The target is the cytotoxic translational repressor of a bacterial toxin-antitoxin stability system.

Target sequence: MSYEVKIKKKVARRLKKLPVNVQKLLFLLIEDLKADGPIQKSWSNFSPLGDDIFHCHLNYRYVACWTHRQGEIEIEVYYVGSREKAPY

Starting nanobody, numbered sequentially along the chain: EVQLVESGGGVVQPGGSLRLSCAASGFTLGDYPMYWYRQAAGIERELIAAISGKGSIVYVDSVKGRFTISRDNSENTMYLQMNSLRAEDTGLYYCARQLGADEPYPNEGGLLESWGQGTLVTVSS

The two are predicted to dock like this:
């Protein structure tokens, strides 16, 4: 099953300011989300944060958070940034 | 103990091919994102290719179409097939695994370096 992944506008605007390795890690995660959906147990520290809300660590300093409503094909990445400032 | 051992480097003419291997021990390679990176003299190490635990693959633009990352989970080994080699591909090639949450982070990338000197690729006419 294929999913559609979109990136919240504020996140997309800031992608170029992330370290290059973080940008590549995010791109890899997005490909996995498109292929297999919101559950990403092979990614470090993956866990649900609540109903329809998920996260994982990209590396020591950076995390990604996304939403997915069950039954929908759309996944939205709404945060990529430091672990310390994550909205959870 | 987590260990990564690179092999398969060598001297090759432009346009030639090489296949690098990254043998993993102490963990299951298919459970983690894995990376190839290289370092030319006087330049910082650069990420060139990655494969996720689920098999999704990314390449940097400079190698896309020429290099192919793959893995064999039964041998716990990752590969980098390098075709159409160019002089700018010369460098020391390393594989790496993403660190878990409880592991030390020696740099911002959070990657483990291989337990050797890497494997040297030299492309010269």
């Amino acid at each position: 099953m294929s999913y559609e992944v979109k990136i919240k506008k504020k996140v997309a605007r800031r992608l170029k300011k992330l370290p290059v390795n973080v940008q590549k890690l995010l791109f890899l995660l997005i490909e996995d989300l498109k292929a297999d959906g919101p559950i990403q147990k092979s990614w470090s520290n993956f866990s649900p944060l609540g109903d329809d809300i998920f996260h994982c660590h990209l590396n020591y300093r950076y995390v990604a958070c996304w939403t997915h409503r069950q039954g929908e094909i759309e996944i939205e990445v709404y945060y990529v940034g430091s672990r310390e400032k994550a909205p959870y | 103990e987590v260990q990564l051992v690179e092999s398969g480097g060598g001297v090759v003419q432009p346009g030639g091919s090489l296949r690098l291997s990254c043998a993993a021990s102490g963990f299951t390679l298919g459970d983690y994102p894995m990376y190839w990176y290289r370092q030319a003299a006087g330049i910082e190490r650069e990420l060139i290719a990655a494969i996720s635990g689920k098999g999704s693959i990314v390449y940097v633009d400079s190698v896309k179409g020429r290099f192919t990352i793959s893995r064999d989970n039964s041998e716990n080994t990752m590969y980098l097939q390098m075709n159409s080699l160019r002089a700018e591909d010369t460098g020391l090639y390393y594989c790496a695994r993403q660190l878990g949450a409880d592991e030390p982070y020696p740099n911002e990338g959070g990657l483990l370096e291989s337990w050797g000197q890497g494997t040297l690729v030299t492309v010269s006419s």

All structures and binding outcomes here are computational predictions, not experimental observations.

Trial 1. If the binder undergoes p.Ala50Leu + p.Ser52Val + p.Gly53Asn, its complex with the target is predicted to form less readily. Of these CDR2 residues, Ser52 does the most, resting against target Leu28 and hydrogen bonding to target Asp32. Valine has no hydroxyl for that bond, but the variant cannot be placed reliably and any of the three changes could be responsible. The starting design remains the baseline.

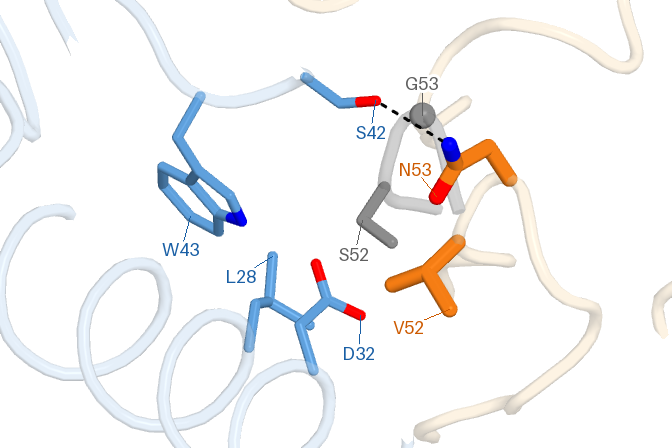
The p.Ser52Val and p.Gly53Asn sites near target Leu28 and Asp32, with old side chains gray, new ones orange and target residues blue. In every panel, a dashed line is a polar contact in that particular model; some don't hold up in repeat predictions, and the text doesn't count them.

Trial 2. The interaction between the target and the p.Lys54Ile variant is predicted to benefit. In CDR2, Lys54 lies against target Asp32 and Asp36 and forms a salt bridge with the latter. Isoleucine keeps the packing and gives up the bridge, so local contacts do not explain the gain. It may come from CDR3, where the Leu99 backbone now hydrogen bonds to target Ser44, and Tyr105 to target His57. This variant becomes the baseline.

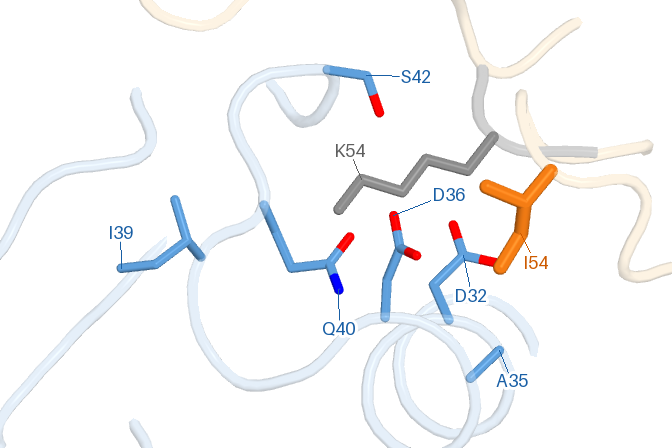
The p.Lys54Ile site with target Asp32, Ala35 and Asp36.

Trial 3. The binder is modified through p.Pro33Arg + p.Leu111His, and its predicted affinity falls. Pro33 in CDR1 sits against target Ser42 and Trp43, and Leu111 in CDR3 against target Asn59. Polar replacements may fit these spots poorly, though there is no dependable model of the variant complex to confirm it. Neither change is kept.

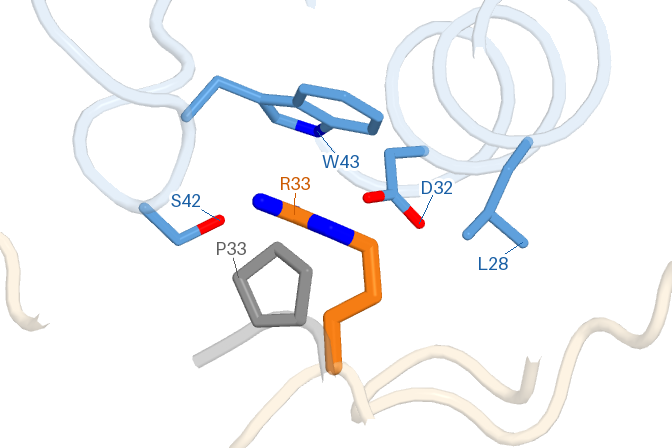
The p.Pro33Arg site with target Leu28, Asp32, Ser42 and Trp43.

Trial 4. When p.Gly100Leu is applied, contact with the target is expected to weaken. Gly100 in CDR3 skims the target loop from Lys41 to Asn45, between two binder residues that hydrogen bond to that loop's backbone. The variant's placement is uncertain, but leucine plausibly needs more room than this close approach allows. Glycine stays.

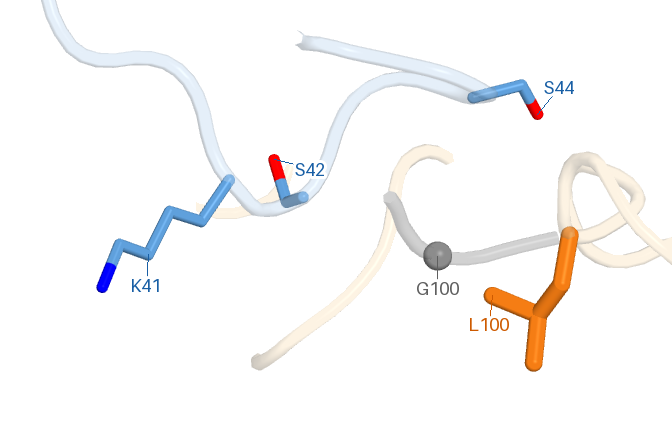
The p.Gly100Leu variant laid onto the baseline pose, with target Lys41, Ser42 and Ser44.

Trial 5. Variant p.Gly53Arg + p.Tyr105Leu is predicted to be roughly affinity-preserving. Arg53 forms a salt bridge with target Asp36 where glycine had no lasting contact, but its neighbours Ile54 and Ser56 lose contacts with the target's aspartates. In CDR3, Leu105 keeps tyrosine's contact with target Asn45 and loses target His57, which binder Leu112 now meets. Gains and losses seem to cancel, and the baseline is unchanged.

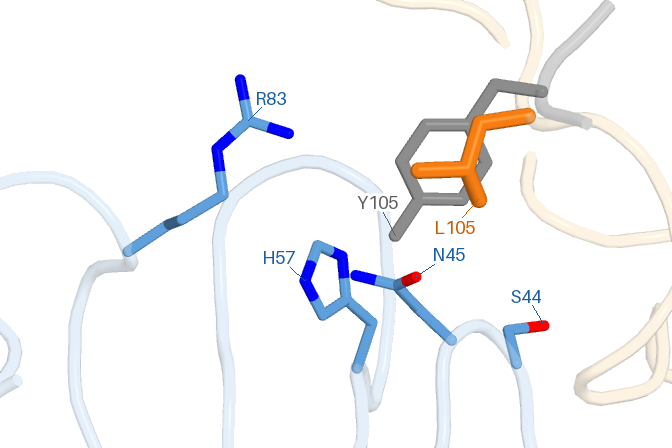
The p.Tyr105Leu site with target Ser44, Asn45, His57 and Arg83.

Trial 6. If the binder undergoes p.Ile54Asn + p.Leu99Arg + p.Ala101Gln, the modelled complex forms less readily. In the baseline, Ile54 touches target Asp32 and Asp36, while Leu99 and Ala101 pair backbone to backbone with target Ser44 and Lys41. Longer side chains might disturb that pairing, but no trustworthy pose emerges and the causes cannot be separated. The changes are dropped.

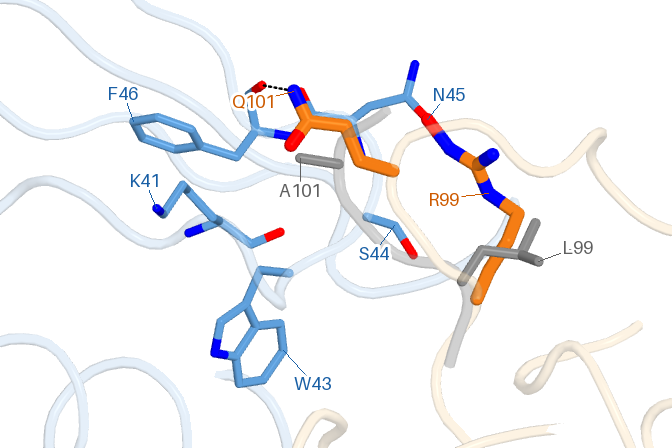
The p.Ala101Gln and p.Leu99Arg sites with target Lys41, Ser44 and Phe46.

Trial 7. The interaction between the target and the p.Ser52Val + p.Tyr59Asp variant is predicted to suffer badly. Valine again removes the hydroxyl that bonds to target Asp32. Tyr59, also in CDR2, only grazes target Lys24, and although aspartate could in principle attract that lysine, the variant finds no convincing pose. The lost hydroxyl is a reasonable but unproven suspect. The baseline stands.

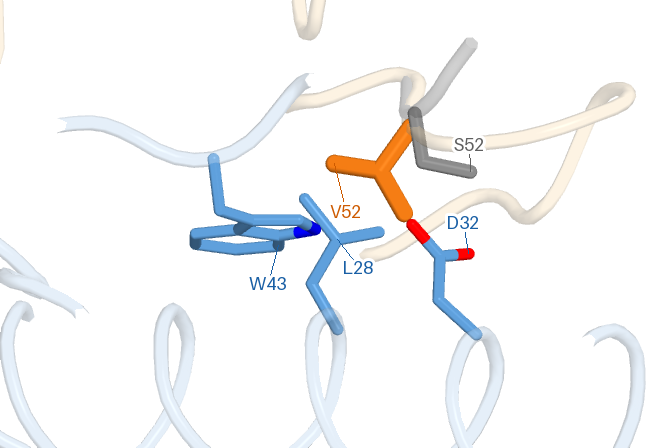
The p.Ser52Val change laid onto the baseline pose, with target Leu28, Asp32 and Trp43.

Trial 8. The binder is modified through p.Ser52Lys + p.Val58Tyr + p.Leu111Val, and its computed affinity falls sharply. Binder Ser52 and Val58 lie on the target's helical surface, both touching Leu28 and the valine also Phe27. Much larger residues could crowd this surface, while shortening binder Leu111 could cost its contact with target Asn59. With no reliable pose, both ideas remain inferences. Nothing is carried forward.

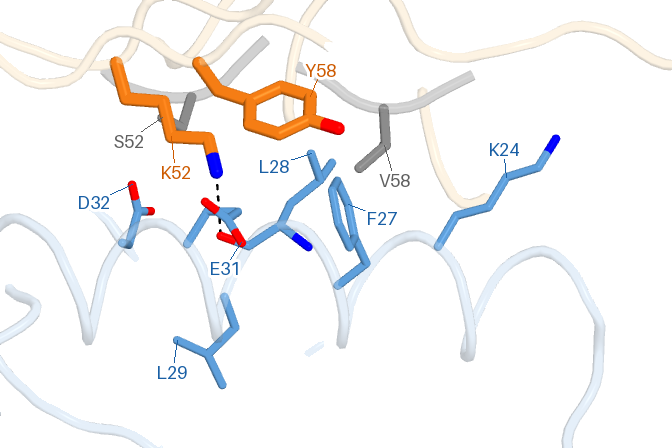
The p.Ser52Lys and p.Val58Tyr sites with target Phe27, Leu28 and Asp32.

Trial 9. When p.Ser56Arg + p.Ala101Trp + p.Leu111Thr is applied, binding is expected to weaken greatly. Ser56 hydrogen bonds to target Asp32, Ala101 tucks against target Lys41 and Phe46, and Leu111 meets target Asn59. Two small residues become very large ones, which suggests crowding, although the new contacts cannot be established. The baseline is retained.

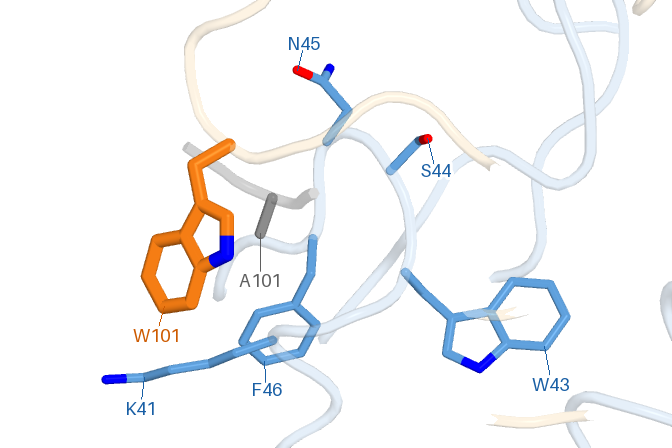
The p.Ala101Trp change laid onto the baseline pose, with target Lys41, Trp43 and Phe46.

Trial 10. Variant p.Gly100Ala is computed to be about affinity-preserving. Alanine brushes only target Ser44, where glycine lightly touched the whole stretch from Lys41 to Asn45. Taken with the leucine result, this suggests room for a methyl group but not for a large branched side chain. The baseline keeps glycine.

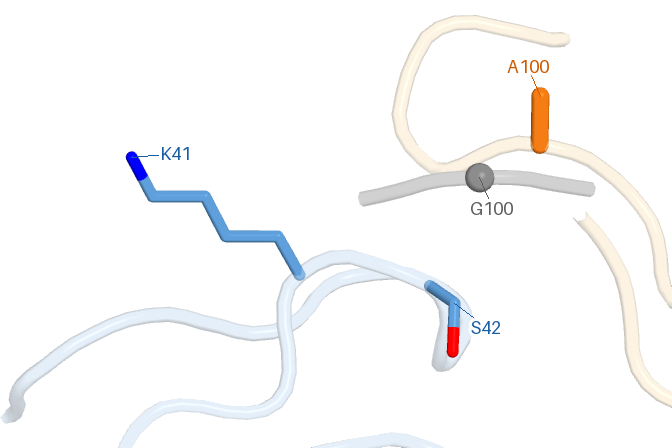
The p.Gly100Ala site with target Lys41 and Ser42.

Trial 11. If the binder undergoes p.Ser56Gly + p.Gln98Arg, its complex is predicted to form far less readily. Gln98 in CDR3 lies against target Trp43 and Ser44 and hydrogen bonds to the backbone of target His57. The longer, charged arginine may not fit there, and glycine cannot replace the Ser56 hydroxyl at target Asp32. No clear binding geometry emerges to tell these effects apart, and both changes are set aside.

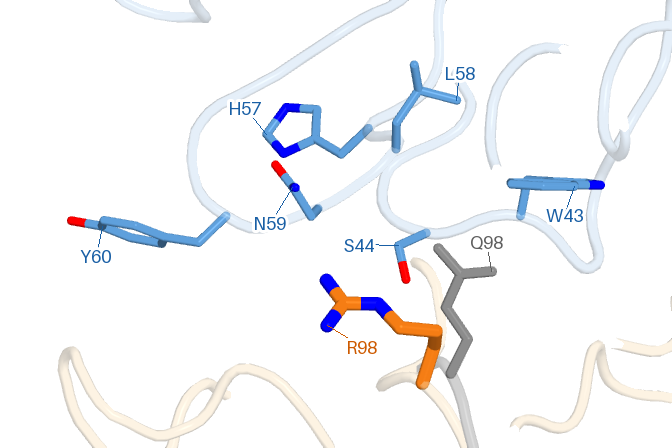
The p.Gln98Arg change laid onto the baseline pose, with target Trp43, Ser44 and His57.

Trial 12. The interaction between the target and the p.Gly53Arg + p.Ile54Ser + p.Leu111Glu variant is predicted to benefit. Arg53 adds a salt bridge to target Asp36, and Ser54 replaces isoleucine's packing with a hydrogen bond to target Asp32, which both residues also engage through their backbones. Binder Ser56 shifts its bond from target Asp32 to Glu31. In CDR3, Glu111 gives up the contact with target Asn59, and Gln98 its bond to target His57. A positive charge and hydrogen bond donors suit the acidic patch and probably outweigh these losses. All three changes enter the baseline.

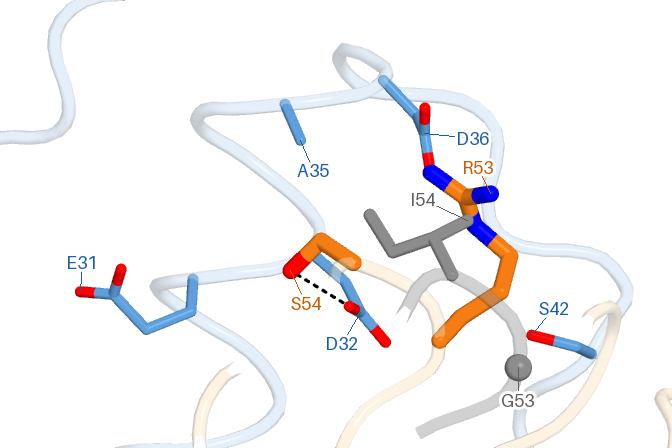
The p.Ile54Ser and p.Gly53Arg sites with target Glu31, Asp32 and Asp36.

Trial 13. The binder is modified through p.Tyr105Glu, and its predicted affinity holds about steady. Tyrosine touches target Asn45 and His57 and hydrogen bonds to the histidine. Glutamate instead bonds to Asn45 and forms a salt bridge with target Arg83. This looks like an even trade, and it is not adopted.

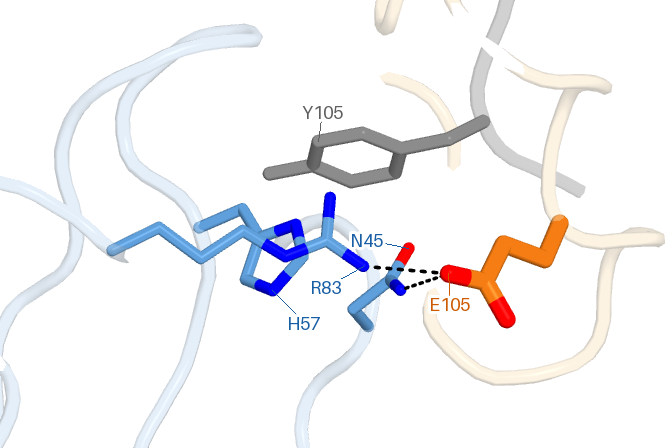
The p.Tyr105Glu site, with the old binder laid onto the new pose, near target Asn45, His57 and Arg83.

Trial 14. When p.Ser56Asn is applied, contact with the target is expected to weaken severely. Ser56 both touches and hydrogen bonds to target Glu31. Asparagine can also donate hydrogen bonds, yet the variant has no well-defined pose, so serine's small size and short reach probably matter. Serine stays.

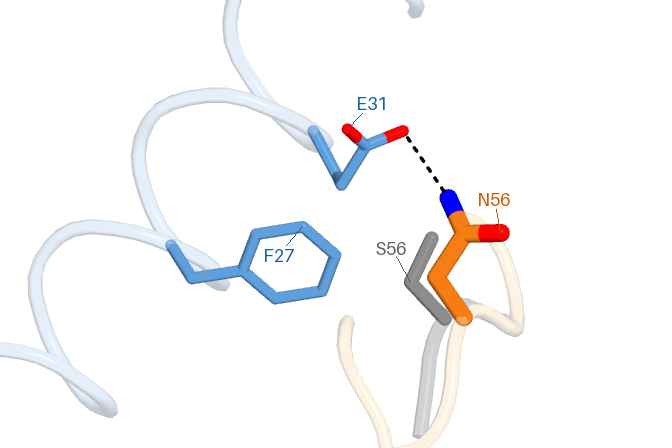
The p.Ser56Asn site with target Phe27 and Glu31.

Trial 15. Variant p.Arg53Asn is predicted to be affinity-lowering. The backbone hydrogen bond to target Asp32 survives, but the shorter, neutral side chain cannot make the salt bridge to target Asp36. This single change supports a contribution from the arginine itself, most likely through its charge. The baseline keeps Arg53.

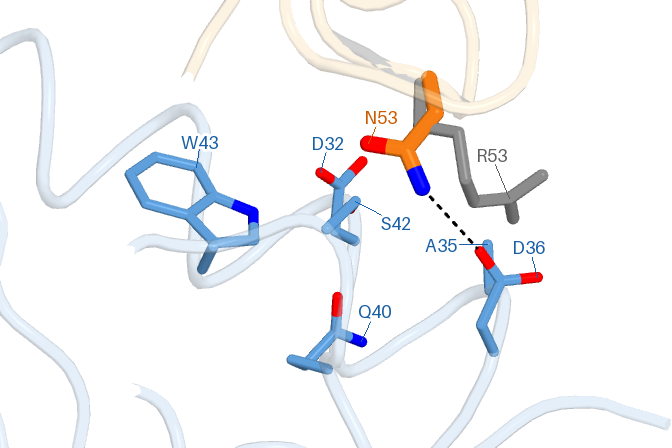
The p.Arg53Asn site with target Asp32, Ala35 and Asp36.

Trial 16. If the binder undergoes p.Tyr105Leu + p.Glu113Val, its complex is predicted to form far more readily. Leu105 retains target Asn45 and loses target His57, while position 113 in CDR3 has no persistent target contact before or after, so the changed residues' contacts do not explain the gain. Elsewhere, binder Tyr35 and Ala50 now meet target Leu28, and framework Leu47 meets target Lys24, suggesting closer seating on the helical surface. Leu105 appeared in trial 5 without net benefit, but in a different setting, so neither change can take sole credit. Both join the baseline.

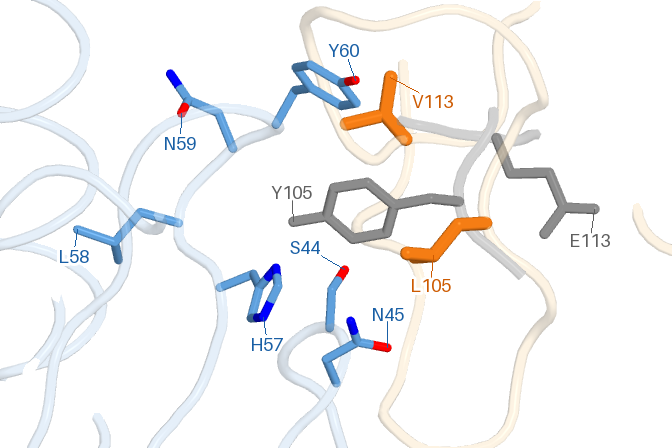
The p.Tyr105Leu and p.Glu113Val sites with target Asn45, His57, Asn59 and Tyr60.

Trial 17. The modelled interaction between the target and the p.Leu112Phe variant is essentially unaffected. Leu112 in CDR3 rests against target Ser44, His57 and Asn59. The aromatic ring keeps these and reaches target Tyr60, and binder Ser54 gains a bond to the backbone of target Glu31. The added contacts bring no evident advantage, and leucine stays.

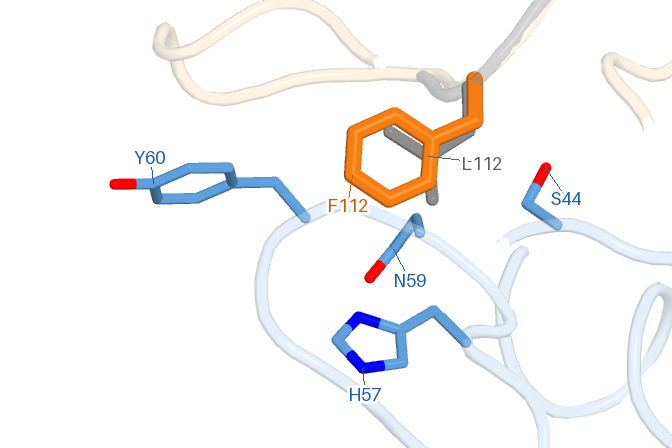
The p.Leu112Phe site with target Ser44, His57, Asn59 and Tyr60.

Trial 18. The binder is modified through p.Ser52Leu + p.Leu112Met, and its predicted affinity falls steeply. Leucine at 52 adds bulk beside target Leu28 and lacks the hydroxyl for target Asp32. The variant cannot be positioned with confidence, so whether methionine keeps the packing of Leu112 is unknown. Since that position tolerates phenylalanine, suspicion falls mainly on the loss of Ser52. Neither change is kept.

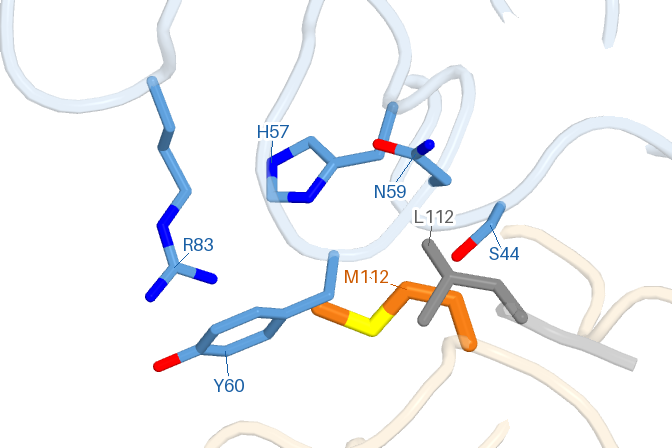
The p.Leu112Met site with target Ser44, His57, Asn59 and Tyr60.

The best design of the series is the trial 16 variant, predicted to bind far better than the start. It differs from the start by p.Gly53Arg + p.Lys54Ser + p.Tyr105Leu + p.Leu111Glu + p.Glu113Val, and its interface is modelled with confidence.

Final sequence: EVQLVESGGGVVQPGGSLRLSCAASGFTLGDYPMYWYRQAAGIERELIAAISRSGSIVYVDSVKGRFTISRDNSENTMYLQMNSLRAEDTGLYYCARQLGADEPLPNEGGELVSWGQGTLVTVSS

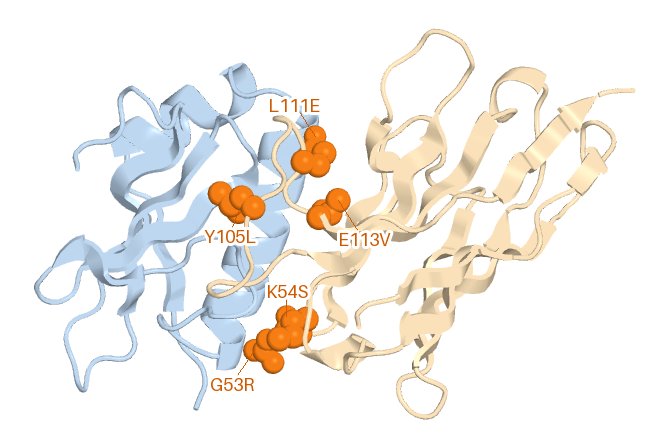
The whole final complex, with the target pale blue, the binder pale orange and side chains that differ from the start as orange spheres.

Against the target's acidic helical patch of Glu31, Asp32 and Asp36, the predictions favor a CDR2 with arginine at 53 and small hydroxyl side chains at 52, 54 and 56. Single changes support Arg53 and Ser56, whereas the evidence for Ser52 and Ser54 comes from combinations. Next to that patch, target Lys24, Leu25, Phe27 and Leu28 are covered by the largely nonpolar side chains of binder Tyr35, Leu47, Ala50 and Val58.

Along the target loop from Lys41 to Phe46, the predictions favor backbone pairing by binder Leu99 and Ala101, glycine or alanine between them, and binder Pro33 and Gln98 against target Trp43. Binder position 112 accepts leucine or phenylalanine, and 105 tolerates varied chemistry, with the best result coming from Leu105 together with Val113. The changes to avoid are replacing Ser52 or Ser56, removing the charge of Arg53, and placing a bulky side chain at 100 or, less certainly, at 101.